Variants of a helical minibinder against a bacterial macro domain protein

The binder covers a mostly helical surface of a bacterial macro domain protein, where exposed isoleucines lie among charged side chains and backbone groups open to hydrogen bonding. All structures and binding outcomes here are predicted, and none is measured.

Target sequence: MKNIQVIKADITTLDVDAIVNAANSELKAGGGVDGAIHAACGEELAKELAEAGGCPVGEARLTRAYNIPAEFIIHAVGPKWEGGANGEADLLEKCYIYALSLALENECKSIAFPCISTGIFGYPKIEAAITATSAVKSFDAIEEFDDVIFCCFDDESYEIYKTIL

Starting binder, 79 residues: SFEELSRKLDEAVSTLYSRASEAKANGNIELKDRIDRVADAMEDQFSSAREKRAPREILEQALRALRRDIAKFKAEAAQ

Backbone model:
């Protein structure tokens, strides 16, 4: 079994090959984890993201990391919560699968995920954690990773992940 | 009750494995493998939550997630 764990930390400080950003579809600096990542990396990140031209919900785009220990940032665009009947679970699952695939394509052996969509986008935390852990554990190439980390900002999310991992 | 939810979760996981067996019988090995991986992952989550006496809300959401997956894979098998 590969090392799949949950921690409570600032994702910008993690020494992993890739960290995942909870991005918006315009790939422009916002709040929450996205704001923290942009603040830590500085203007070079925003310049690289501007060249990408946005990203659809359910997909991700890879950039270099700047001024932080990680080598890459994978900017995943999760769904906004609209009650659960608009395919939100499938779109969130797609974000995790897309990010894992991008990481492997770029020879990453370690990856850290924030709690995608559970901030301003309003995705309920229990449902999101169930989708996230299922997507990671069921990814067909998960054994190619040495470490997969769920990096929580808040105690509530951390306790949910501790319960279901 | 916790026991009722636990039984319903076990039943839902069993239904997912049955969907995988049906896919295999129809020659769709890729779908069978995907269903098996999802069922294994969900069973892992349920086992952890049961061992840790998780709040009812977590078990209820796990059951809803399982039922959604059952419906999704049934629809995919019909394609």
């Amino acid at each position: 079994m590969k090392n799949i764990q949950v921690i409570k930390a600032d994702i910008t400080t993690l020494d992993v090959d890739a960290i995942v950003n909870a991005a918006n579809s315009e790939l422009k600096a916002g709040g929450g984890v996205d704001g923290a990542i942009h603040a830590a990396c500085g203007e070079e990140l925003a310049k690289e993201l501007a060249e990408a031209g946005g990203c659809p919900v359910g997909e991700a785009r890879l950039t270099r990391a700047y001024n932080i220990p990680a080598e890459f940032i994978i900017h995943a665009v999760g769904p906004k919560w609209e009650g659960g009947a608009n395919g939100e679970a499938d779109l969130l699952e797609k974000c995790y699968i897309y990010a894992l695939s991008l990481a492997l394509e770029n020879e990453c052996k370690s990856i850290a995920f924030p709690c995608i969509s559970t901030g301003i986008f309003g995705y309920p935390k229990i449902e999101a954690a169930i989708t996230a852990t299922s997507a990671v554990k069921s990814f067909d190439a998960i054994e190619e990773f040495d470490d997969v980390i769920f990096c929580c900002f808040d105690d509530e999310s951390y306790e949910i992940y501790k319960t279901i991992l | 009750s916790f026991e009722e939810l636990s039984r319903k979760l076990d039943e839902a996981v069993s239904t997912l494995y049955s969907r995988a067996s049906e896919a295999k019988a129809n020659g769709n090995i890729e779908l069978k493998d995907r269903i098996d991986r999802v069922a294994d992952a969900m069973e892992d989550q349920f086992s952890s939550a049961r061992e840790k006496r998780a709040p009812r809300e977590i078990l209820e959401q796990a059951l809803r997630a399982l039922r959604r997956d059952i419906a999704k894979f049934k629809a995919e098998a019909a394609q």

The binder meets the target with its second and third helices. Each round mutates the incumbent, the best design so far, and is judged against it. Mutated residues always belong to the binder.

Round 1 makes A41H and K52V in helix 2. A41 rests against target K137, while K52 lies on target T163 and hydrogen bonds to the K162 backbone. Swapping in the pair gives a much weaker predicted binder, with no reliable placement on the target. Histidine may crowd a close approach, and valine cannot make lysine's hydrogen bond. The starting design remains the incumbent.

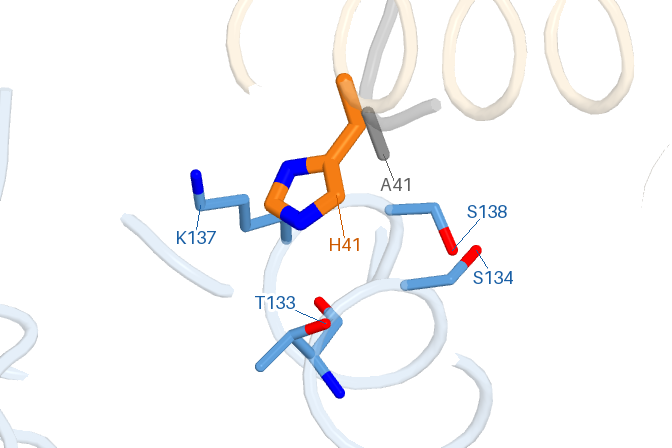
A41H overlaid on the earlier pose, with the old side chain gray, the new one orange, and target T133, S134, K137 and S138 blue. These views use one predicted model apiece and draw its polar contacts as dashes; a bond that most other predictions lack is treated as absent in the text.

Round 2 makes I58V and R68L in helix 3, where I58 contacts target I126 and T163, and R68 contacts target A89. With these introduced, predicted affinity falls sharply, and neither is kept. The bound arrangement is uncertain, but both side chains are shorter and may no longer reach their partners.

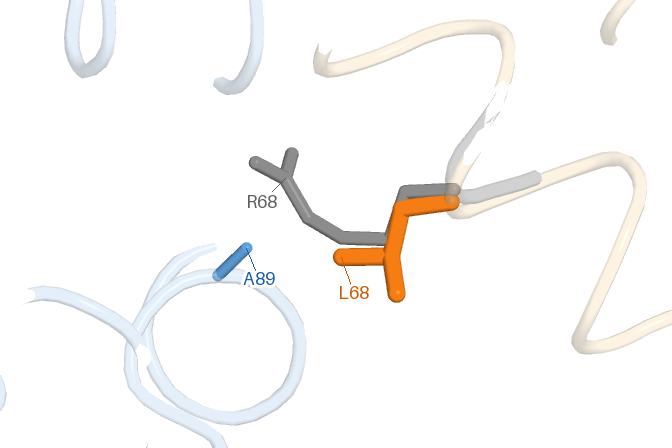
R68L overlaid on the earlier pose, near target A89.

Round 3 combines D44Y in helix 2 with A62S in helix 3. D44 forms a salt bridge with target K137, and A62 grazes target I130. For predicted binding, the pair is highly detrimental and is dropped. No dependable complex emerges. Losing the charge pair or placing a hydroxyl beside isoleucine could be responsible.

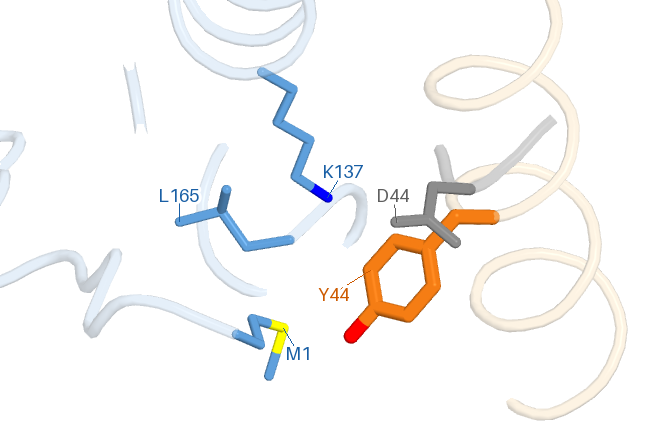
D44Y overlaid on the earlier pose, with target M1, K137 and L165.

Round 4 makes A54P, at a loop residue that just reaches target T163, and R68G, at the arginine resting on target A89. The combination greatly impairs modelled binding and is set aside. The binder's position is unresolved, though proline could strain the loop and glycine could destabilize helix 3.

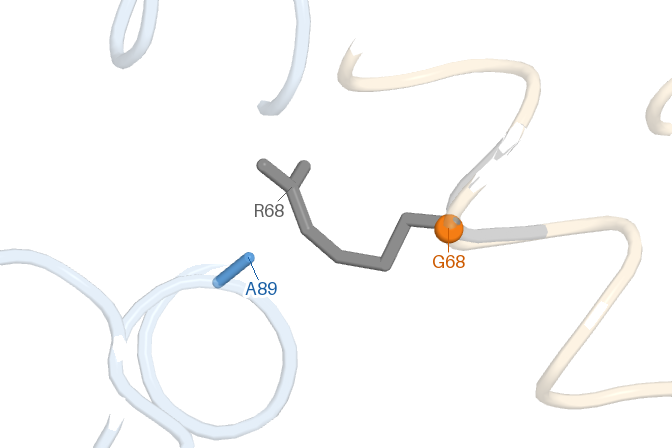
R68G overlaid on the earlier pose, near target A89.

Round 5 pairs D44Y with K72H. D44 bridges to target K137, and K72, in helix 3, bridges to target D90 and E93. The swap leaves a far weaker binder in the prediction, and the incumbent stands. No clear binding mode remains, plausibly because tyrosine and a mostly neutral histidine replace complementary charges at separate sites.

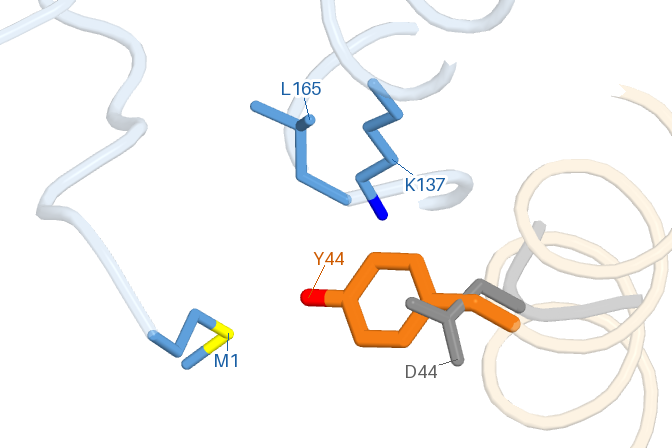
D44Y superimposed on the earlier pose, beside target M1, K137 and L165.

Round 6 makes Q61F and R68V in helix 3. Q61 lies against target I126 and E127, and R68 against target A89. With both introduced, computed affinity drops steeply, so they are discarded. F61 keeps the same neighbors, whereas V68 has no lasting contact. Lost reach at position 68 may explain this, although the aromatic ring could contribute.

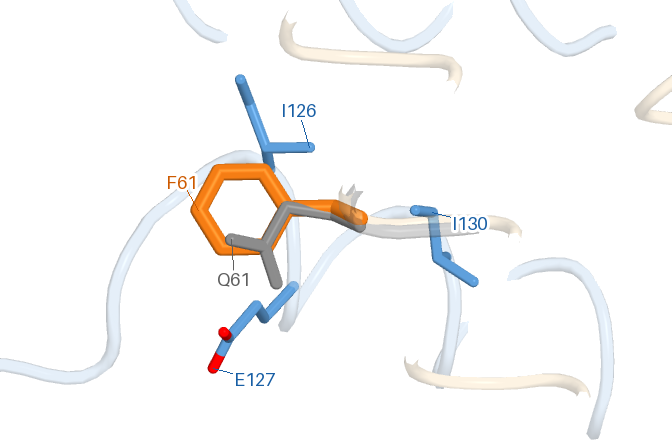
Q61F with target I126, E127 and I130.

Round 7 makes A49N and Q61A. A49, in helix 2, skims target T163, and Q61 contacts target I126 and E127. For predicted binding, the pair is beneficial, and the variant becomes the incumbent. N49 lightly touches target T163 and I164, as A61 does target I126, E127 and I130. Binder Q45 gains contact with target I164, while binder S48 loses that contact and its hydrogen bond to the target L165 backbone. A smaller residue at position 61 may let the helices settle differently, but neither mutation is tested alone.

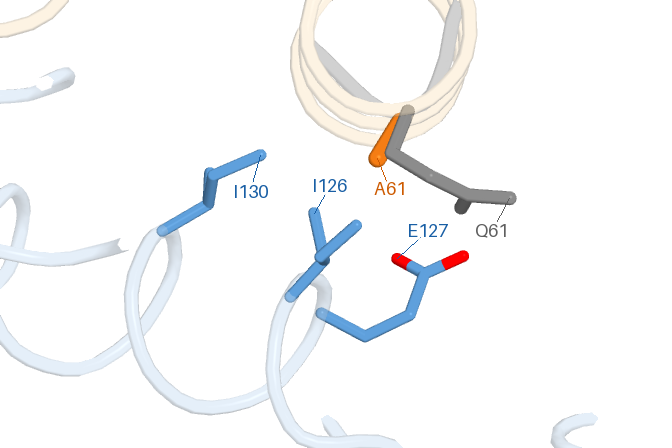
Q61A with target I126, E127 and I130.

Round 8 makes R37Q and N49T in helix 2. R37 lies across target S138 and D140 and hydrogen bonds to the S138 backbone, and N49 brushes target T163 and I164. These mutations impair predicted binding and are not retained. Q37 still touches S138 but hydrogen bonds to D140 instead, T49 meets I164, and binder A41 gains contact with S138. The new contacts may not make up for arginine's backbone bond and its positive charge near an aspartate.

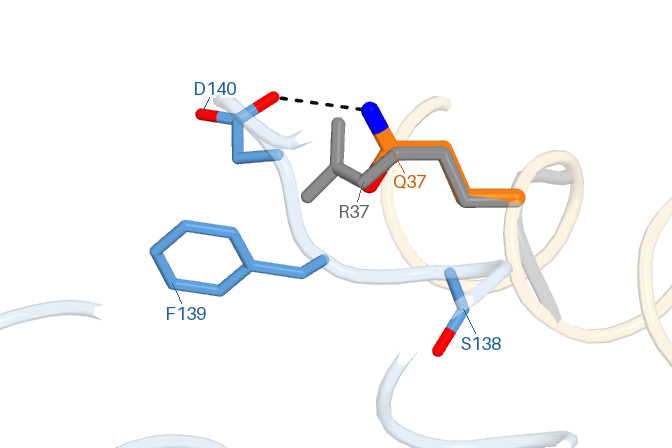
R37Q with target S138, F139 and D140.

Round 9 makes R37L, at the arginine engaging target S138 and D140, and A61F, at the alanine skimming target I126, E127 and I130. With these swapped in, the binder is expected to be much weaker, and the incumbent holds. The complex cannot be modelled with confidence. Leucine lacks arginine's polar group, and phenylalanine may be too bulky here.

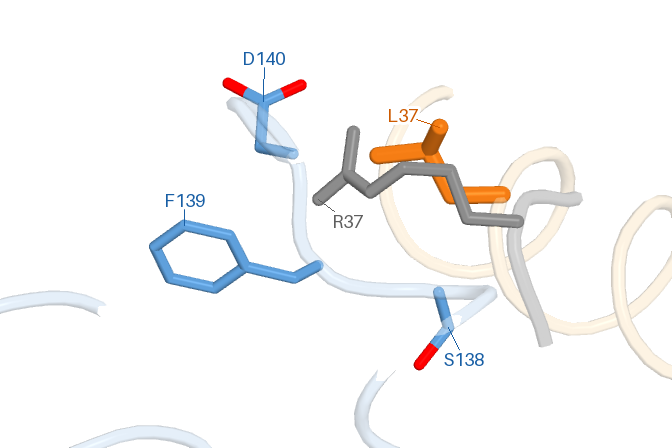
R37L with target S138, F139 and D140.

Round 10 makes E57D and A61S in helix 3. E57 leans on target I126, and A61 sits at the edge of target I126, E127 and I130. With the pair introduced, predicted affinity falls greatly, and both are dropped. The new residues keep those contacts, but binder Q45 and R68 lose target I164 and A89, respectively. Aspartate and serine favor helices less than the residues they replace, which may matter, since the local contacts do not explain so large a loss.

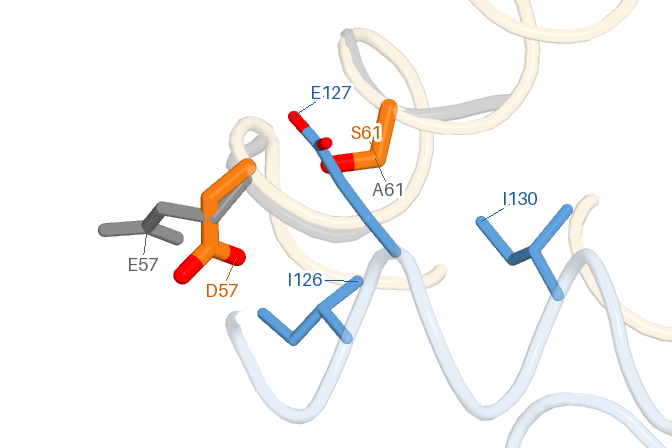
A61S and E57D with target I126, E127 and I130.

Round 11 makes V38T and S48L in helix 2. V38 has marginal contact with target S134 and S138, as S48 does with target T163 and L165. For modelled binding, the change is detrimental and is not kept. T38 grazes only S138, and L48 settles against L165. That added packing may be outweighed by losing serine's hydroxyl near the target backbone or by making position 38 more polar.

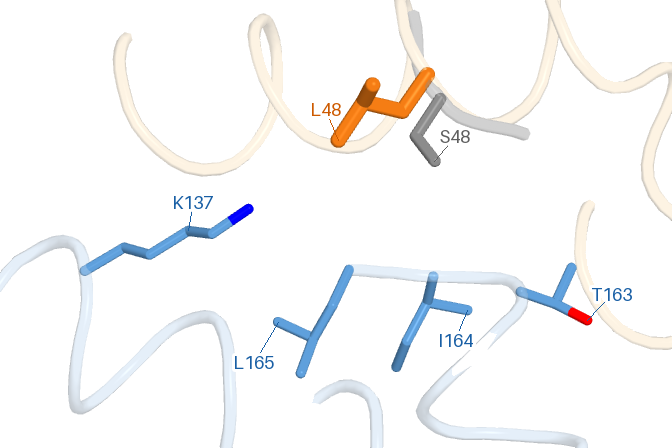
S48L with target K137, T163, I164 and L165.

Round 12 makes F46V in helix 2 and K74D in helix 3, where neither original residue touches the target consistently. Together they improve predicted binding and pass into the incumbent. The new residues also lack steady contact, while binder D44 loses its salt bridge to target K137 and binder Q45 its hydrogen bond to target T133. The contacts do not account for the gain, which may arise within the binder itself.

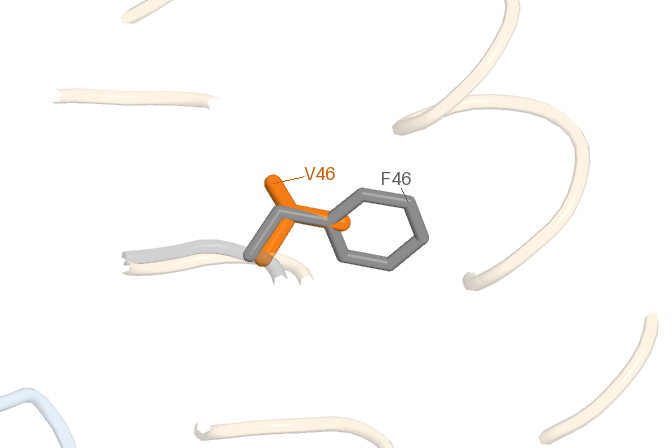
F46V, with no target residue close enough to draw.

Round 13 makes R37L and R68N, replacing the arginine on target S138 and D140 and the one on target A89. The swap yields a far weaker predicted binder and is rejected. Neither new residue holds on to the target, the binder shifts, and its M42 leaves target I130. The arginines probably help fix the binder's orientation.

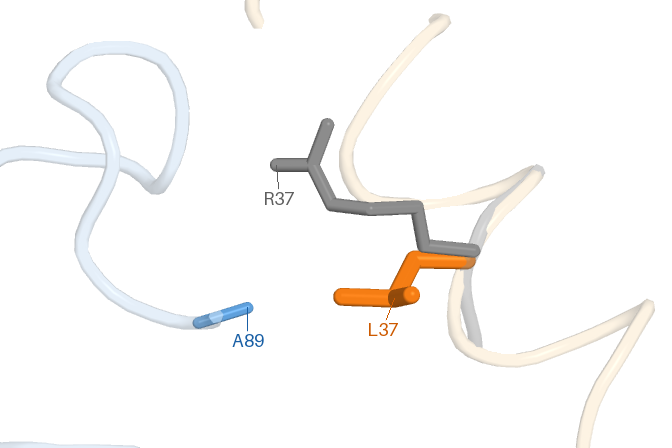
R37L with the old binder overlaid on the new pose and target A89 drawn.

Round 14 makes A54G, at the loop residue grazing target T163, and R68M, at the arginine against target A89. With these introduced, computed affinity falls sharply, leaving the incumbent unchanged. G54 and M68 only brush those same partners, although binder Q45 regains its hydrogen bond to target T133 and binder N49 presses on T163. A looser loop may be costly, or a long nonpolar chain may be no substitute for arginine.

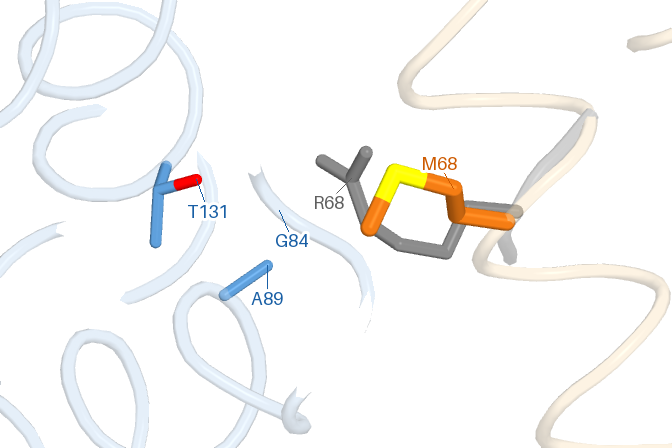
R68M with target G84, A89 and T131.

Round 15 makes N49A and A62L. N49 lightly touches target T163 and I164, and A62 just reaches target I130. For predicted binding, the pair is beneficial and is carried forward. The A49 backbone hydrogen bonds to that of T163, and L62 nestles against I130. Binder D44 recovers its salt bridge to target K137, and binder Q45 bonds to the I130 backbone and contacts target T133. Leucine plausibly fills hydrophobic space, though its effect is not separated from the return to alanine at position 49.

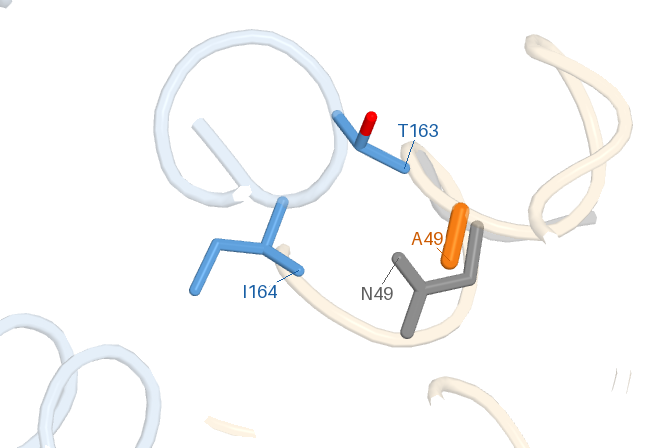
N49A with target T163 and I164.

This variant is the best of the series and is predicted to bind far better than the start, from which it differs by F46V, Q61A, A62L and K74D.

Final binder: SFEELSRKLDEAVSTLYSRASEAKANGNIELKDRIDRVADAMEDQVSSAREKRAPREILEALLRALRRDIAKFDAEAAQ

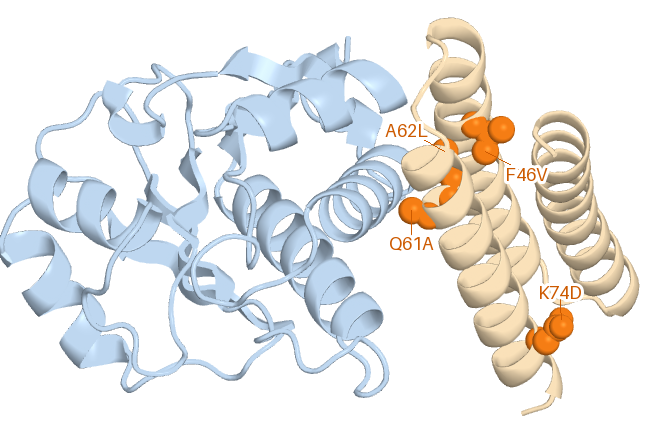
The final complex, with the target pale blue, the binder pale orange, and side chains that differ from the start as orange spheres.

The predictions favor a nonpolar center, with binder M42 and L62 on target I130 and binder I58, flanked by E57, on target I126. Alanine suits the close approaches at binder positions 41, 49 and 61. Along helix 2, they favor polar residues that hydrogen bond to the target backbone: R37 to S138, Q45 to I130, S48 to T163 and L165, and K52 to K162 and L165. Complementary charges surround this center, pairing binder D44 with target K137, R64 with target E127, and K72 with target D90 and E93, while binder R68 reaches target A89.

The predictions disfavor replacing the binder's arginines at 37 and 68, removing the charges at 44, 52 or 72, adding rings at 41 or 61, putting serine at 61 or 62, and putting proline or glycine at 54. Because every round changes a pair of residues, these preferences are inferences from combinations, and keeping R68 has the most repeated support.